User: A phenylalanine sits in a helix near the end of my target sequence, from a head completion nuclease. What would suit a nanobody aimed at the surface around it?

Target: MKFKQGIYIPKNPEKYIHSYTKMNEHTEYPVYRSSWELSFFKFCDYSPSITKWSSEPVGIKYFNPVKKRQSTYYPDAMIIRNDITFLIEIKPKSQLPGSNSKSSYDKLSAAVNEAKYNAAKSYCEANNMQFIILSDSFFKS

Starting nanobody: DVQLQESGGGLVQAGGSLRLSCAASGSNPFTFVGGWWRQAPGKEREFVARIIPGEDPYLADSVKGRFTISIDSAENTLALQMNRLKPEDTAVYYCFALRSGEYWGQGTQVTVSS

In silico complex, binder last:
């Protein structure tokens, strides 16, 4: 991967909510790990309809079918827009469940991602939230 | 989960108008974003328009000023108003929504004759 991790410093810090998950315990600002995450952080920061947002807001337990054990999944973001709370995952289409990818890496990632996303859907139902996966079509538009 | 169905396609003369509609079964899938993409014969599917509730619509440069996208939350429908149609707009038009994945309609044919 050619791009690097970095810290995104919000231009509208009043909108940003620091989460206290394990992923964020040593930084006051969100960490992006891909160019798509950086683009999404900018979208959250500058979008007037988004009133609050956070990065890696919560750990969700799921059974990892590849590792055969319980694991913890951290969705990429949470946003509040028009009084609706969305839990956000950013993922290439090739790694989504039901992908047509021929890569064995992508097939294994899709299986793990299916387990994560089923757990995320249940979490969102229990917390009056909507689970959203942003993929190629969102970032290429 | 969610099924999307397009309607409103057809044959129209250049300079004419069409209104595409996309109806959703089940819960409203357009709460985060709804959009339209199109695919002409021999070409890759290309972006046409999207709308994020509460924000200004975003349209491809090739259709700006001619197309308008909207969401009717009461009807759970996404619409694309297409004005001043050109032969280059001929394509299958696909409705698109984001939830726990990408949801696509089956497509509706738009044919613009010169």
């Amino acid at each position: 991967m050619k791009f690097k991790q970095g810290i995104y410093i919000p231009k509208n810090p009043e909108k940003y909510i620091h989460s206290y998950t394990k992923m964020n315990e040593h930084t006051e600002y969100p960490v992006y790990r891909s160019s798509w995450e950086l683009s999404f952080f900018k979208f959250c920061d500058y979008s007037p309809s988004i009133t609050k947002w956070s990065s890696e807001p919560v750990g969700i337990k799921y059974f990892n079918p590849v590792k055969k054990r319980q694991s913890t999944y951290y969705p990429d973001a949470m946003i509040i827009r028009n009084d609706i709370t969305f839990l956000i995952e950013i993922k290439p289409k090739s790694q989504l469940p039901g992908s047509n990818s021929k890569s064995s890496y992508d097939k294994l990632s899709a299986a793990v991602n299916e387990a994560k996303y089923n757990a995320a859907k249940s979490y969102c139902e229990a917390n009056n939230m909507q689970f959203i996966i942003l993929s190629d079509s969102f970032f290429k538009s | 989960d969610v099924q999307l169905q397009e309607s409103g396609g057809g044959l129209v003369q250049a300079g004419g108008s069409l209104r595409l509609s996309c109806a959703a079964s089940g819960s409203n899938p357009f709460t985060f974003v709804g959009g339209w993409w199109r695919q002409a014969p021999g070409k890759e599917r290309e972006f046409v328009a999207r709308i994020i509730p509460g924000e200004d619509p975003y349209l491809a440069d090739s259709v700006k000023g001619r197309f308008t996208i909207s969401i009717d939350s009461a009807e759970n429908t996404l619409a694309l108003q297409m004005n001043r149609l050109k032969p280059e707009d001929t394509a299958v038009y696909y409705c698109f929504a984001l939830r726990s994945g990408e949801y696509w309609g089956q497509g509706t044919q738009v044919t613009v004759s010169s």

Model: Every structure and outcome here comes from computation, with nothing measured in an experiment. Numbering runs sequentially along each chain, not by an antibody scheme. Each variant is compared with the working design, the best so far. Initially that is the starting nanobody, which has no reliable placement on the target.

User: What does T31W in the binder's CDR1 do?

Model: It is disfavored by the calculation. A small polar side chain becomes a bulky aromatic one, but neither version is placed reliably, so contacts cannot explain the result. T31 stays.

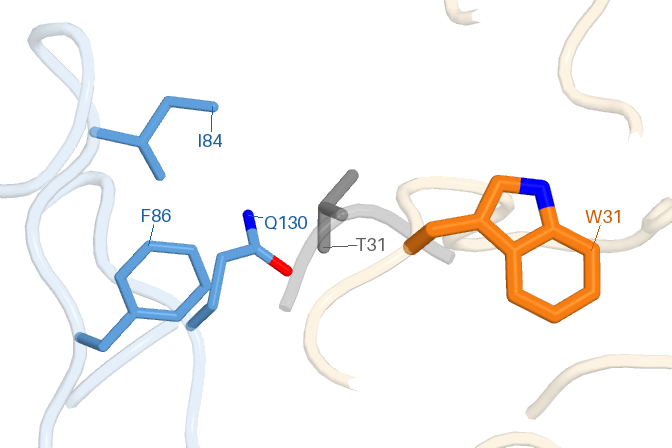
T31W, with the old side chain gray, the new one orange, and target I84, F86 and Q130 blue. Dashes in these pictures mark polar contacts in a single prediction; some don't hold up in repeat predictions, and the text doesn't count them.

User: And R50N with P53V, in CDR2?

Model: The pair is a predicted loss and is dropped. It removes a positive charge and a proline's backbone constraint. The pose remains uncertain, and neither change can be blamed individually.

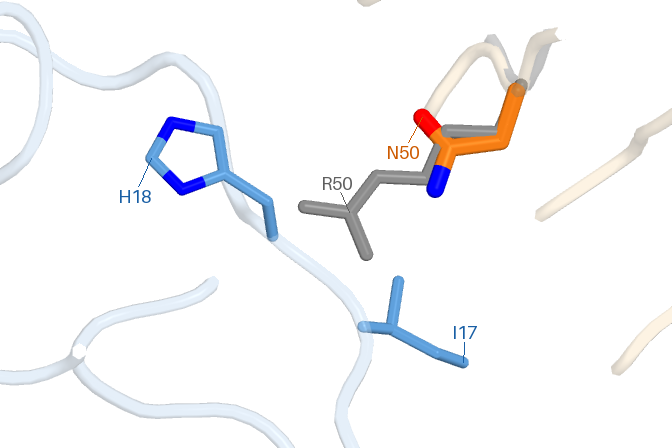
R50N with target I17 and H18, the old binder laid onto the new pose.

User: How about I52V and Y58F in the same loop?

Model: They are computed to be unfavorable. Only a methyl group and a hydroxyl are removed, and again there is no dependable interface to interpret. The starting sequence remains the working design.

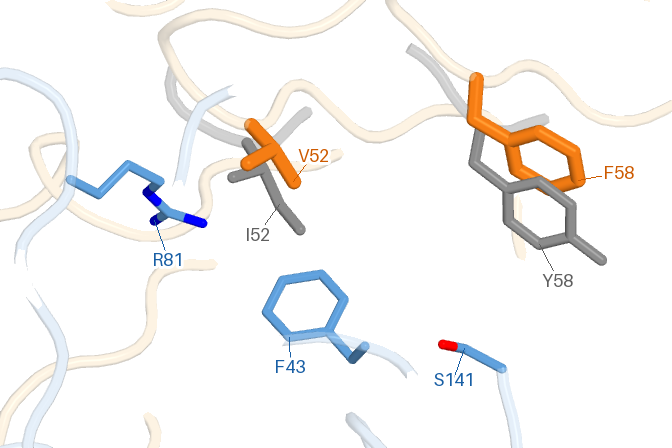
I52V and Y58F with target F43, R81 and S141.

User: What happens with F96Y and L98I in CDR3?

Model: This variant is a predicted gain and becomes the working design. The nanobody now takes a defined position, with its I98 against target F138, the helical phenylalanine you mention. Binder Y96 makes no consistent contact. A branched hydrocarbon plausibly suits that aromatic ring, but the changes arrive together, so neither gets sole credit.

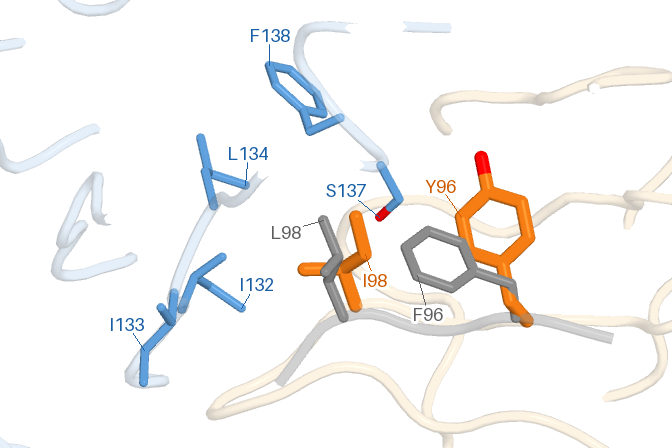
L98I and F96Y with target I132, I133, L134, S137 and F138.

User: What about T31R in CDR1 with G101Q in CDR3?

Model: The calculation strongly disfavors them. In the working design, binder T31 rests on target F86 and hydrogen-bonds to Q130, while its backbone bonds to target R81. Binder G101 only grazes target I133. The variant loses its defined pose, perhaps because one or both longer side chains cannot fit.

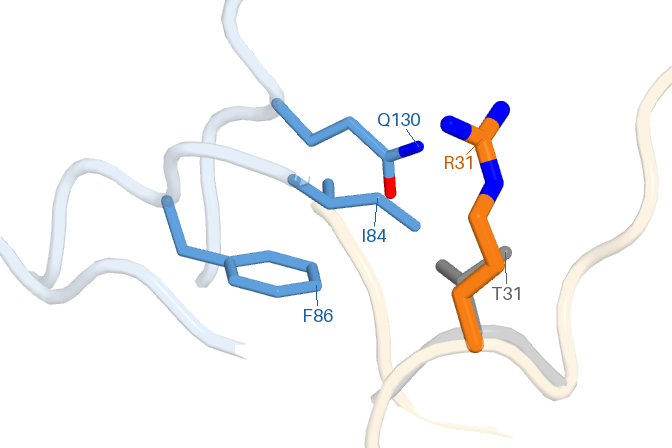
T31R with target I84, F86 and Q130, the variant laid onto the earlier pose.

User: And F32E, in CDR1?

Model: That is a large predicted loss. Binder F32 nestles among target I79, R81, F86, I88, I132 and L134, and its backbone hydrogen-bonds to R81. With glutamate, no reliable placement remains. The likely reason is that this mostly hydrophobic patch offers little compensation for stripping water from a carboxylate, even with an arginine nearby.

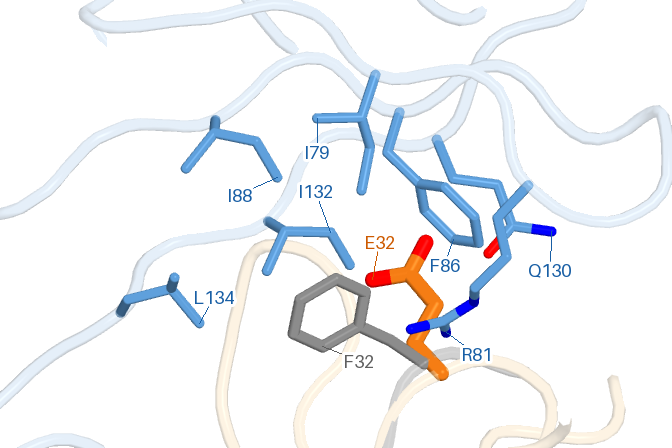
F32E with target I79, R81, F86, I88, Q130, I132 and L134, the variant laid onto the earlier pose.

User: How do I52L and P53S fare in CDR2?

Model: They are computed to be strongly unfavorable. Binder I52 lies against target F43 and R81, while P53 brushes target S49, R81 and N82. After the changes the pose is uncertain. Leucine branches differently and serine frees the backbone, so altered packing or a looser loop could be responsible.

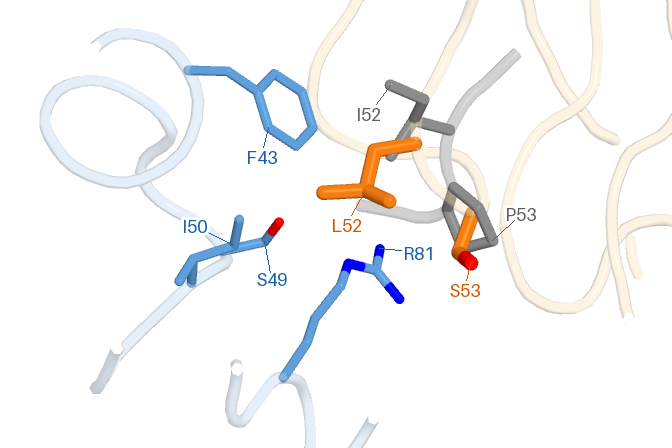
I52L and P53S with target F43, S49, I50 and R81.

User: What about I52V alone?

Model: It is disfavored, and the nanobody again has no settled position. Valine keeps isoleucine's branching near the backbone but is one carbon smaller. This suggests that the binder needs isoleucine's full reach toward target F43 and R81.

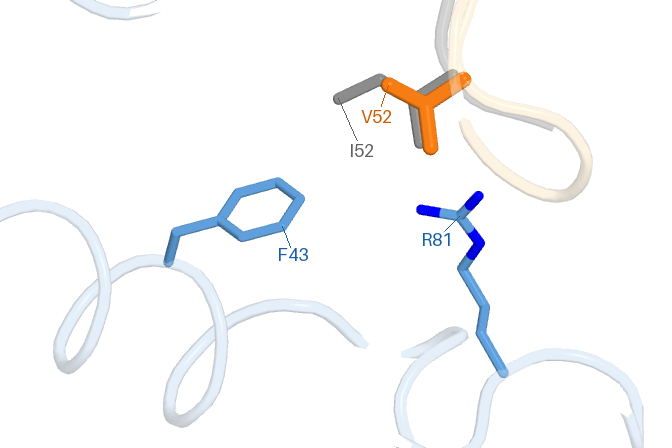
I52V with target F43 and R81.

User: And P53Q alone?

Model: The result is a large predicted loss, with no dependable pose. The binder proline's light contacts hardly explain so much. Its ring may hold CDR2 in a useful shape, or glutamine may be too long for the space beside target R81 and N82.

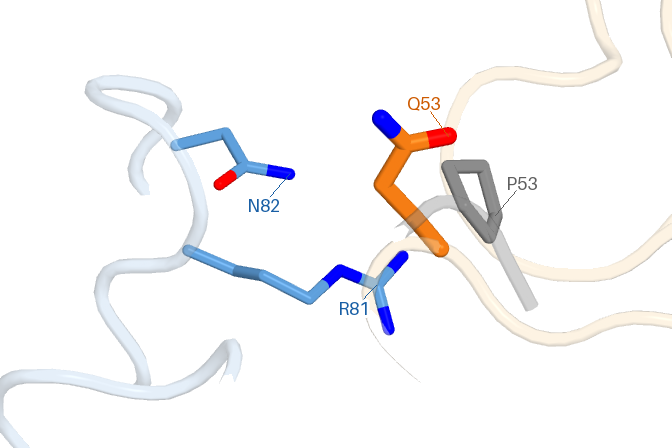
P53Q with target R81 and N82, the variant laid onto the earlier pose.

User: Back in CDR1, what does F32Y do?

Model: It is strongly disfavored by the calculation. Tyrosine adds only a hydroxyl to the ring lodged in the target's hydrophobic patch, yet the placement becomes unreliable. Together with F32E, this suggests a snug pocket that tolerates polar groups poorly. The working design still carries only F96Y and L98I.

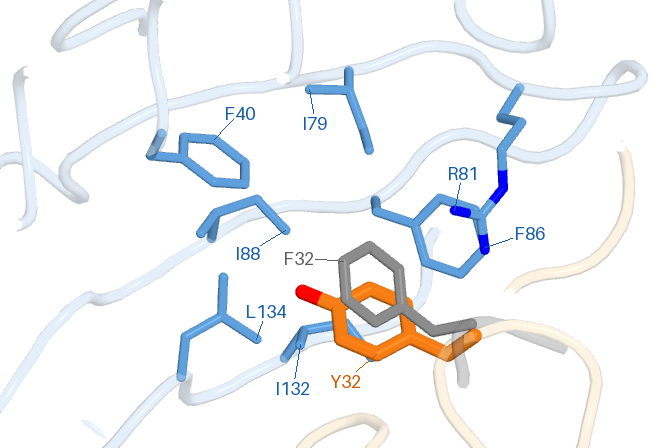
F32Y with target F40, I79, R81, F86, I88, I132 and L134, the variant laid onto the earlier pose.

User: What about R99K in CDR3?

Model: It is computed to be about neutral, so R99 stays. Both residues make a backbone-to-backbone hydrogen bond with target I133, which need not depend on the side chain. Binder V33 also picks up contact with target F138, without a clear benefit.

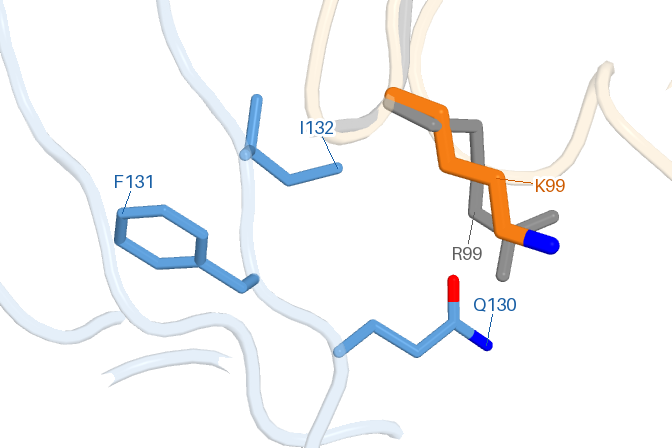
R99K with target Q130, F131 and I132.

User: And E102D, further along CDR3?

Model: This is a large predicted gain, and it enters the working design. Aspartate keeps glutamate's charge and its hydrogen bond to target S137, with one carbon fewer. The new contacts appear elsewhere: binder V33 meets target F138, and binder R50 hydrogen-bonds to that residue's backbone. The shorter side chain may let the nanobody sit closer to this helix.

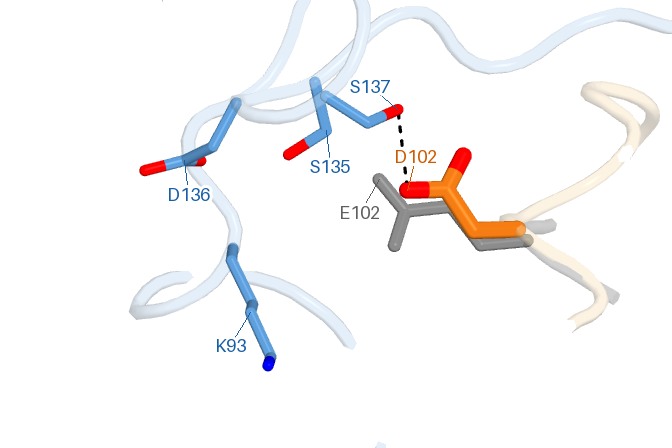
E102D with target K93, S135, D136 and S137.

User: What comes of V33A in CDR1 with S100N in CDR3?

Model: The calculation favors the pair, and both carry forward. Like serine, binder N100 lies against target F131 and shares a backbone hydrogen bond with it, but it also reaches target K121. Binder A33 gives up valine's contact with target F138, while binder R50 now leans on that residue. Binder F32 loses contact with target I88. The rearrangement seems beneficial overall, though the two changes cannot be separated.

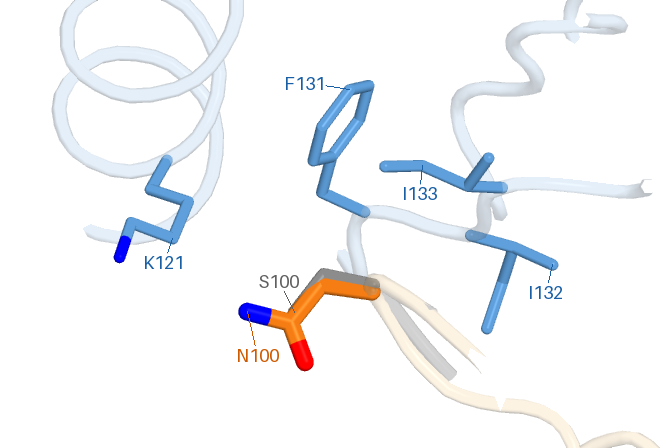
S100N with target K121, F131, I132 and I133.

User: How about R99V and N100T in CDR3?

Model: The prediction is essentially unchanged, so neither is kept. Binder V99 retains the backbone bond with target I133 but lacks arginine's hydrogen bond to Q130. Binder T100 touches target F131 and I133, giving up the K121 contact and the backbone bond with F131. In exchange, binder G101 pairs its backbone with target I133, and binder D102 adds packing on target S137 and a bond to its backbone. These gains and losses appear to cancel.

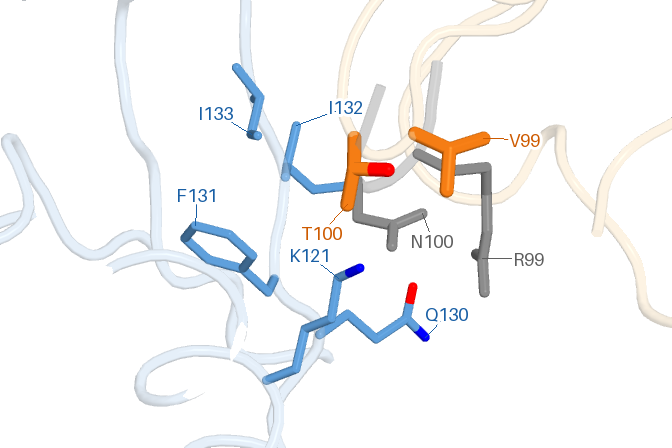
N100T and R99V with target K121, Q130, F131, I132 and I133.

User: What do E55D and D56P do in CDR2?

Model: They are computed to be favorable and join the working design. Binder D55 keeps glutamate's hydrogen bonds to target S47 and S49, adds one to the S49 backbone, and now lies against S47 and P48 instead of S47 and S49. Binder P56 meets target P48, where aspartate has no lasting contact, and the backbone of binder P53 gains a bond to target R81. A shorter acid and a stiffer backbone may fit this target loop more closely, but their shares are unknown.

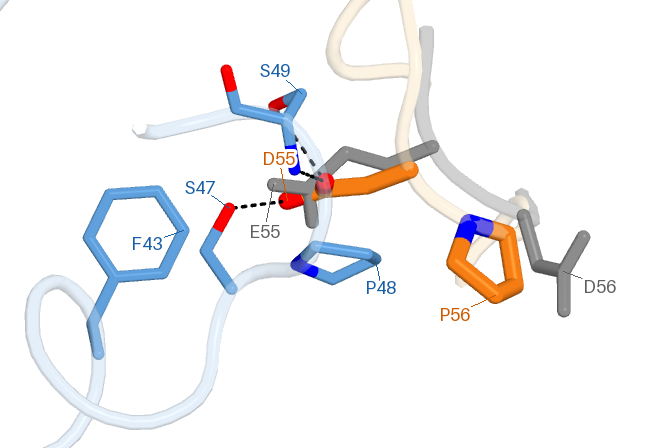
E55D and D56P with target F43, S47, P48 and S49.

User: Which design comes out best overall?

Model: That last variant, carrying V33A, E55D, D56P, F96Y, L98I, S100N and E102D. The calculation strongly favors it over the start and models its interface with confidence, although real binding is unknown.

Final nanobody: DVQLQESGGGLVQAGGSLRLSCAASGSNPFTFAGGWWRQAPGKEREFVARIIPGDPPYLADSVKGRFTISIDSAENTLALQMNRLKPEDTAVYYCYAIRNGDYWGQGTQVTVSS

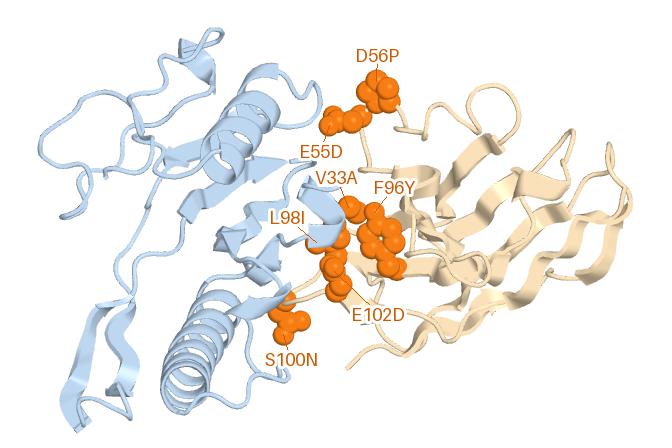
The whole final complex, with the target pale blue, the binder pale orange, and side chains that differ from the start as orange spheres.

User: So what does this target want from a binder?

Model: The predictions favor closely fitted hydrophobic side chains bordered by short polar ones. In CDR1, that means F32 in the target patch of I79, F86, I132 and L134, with T31 beside target Q130. In CDR2, they favor I52 against target F43 and R81, proline at 53, and the D55 and P56 pair along target S47 to S49.

At the target's helix, binder I98 and R50 meet F138, and aspartate is much preferred to glutamate at binder position 102, facing S137. Framework W37 and F47 add packing around target S141. CDR3 also pairs its backbone with target F131 and I133, where binder positions 99 and 100 allow some variety.

The predictions argue against charge or a hydroxyl at binder position 32, trimming I52, and glutamine in place of P53. They also disfavor putting long side chains at 31 and 101 together. Even chemically conservative swaps need checking, since a single carbon or oxygen can shift the computed fit considerably.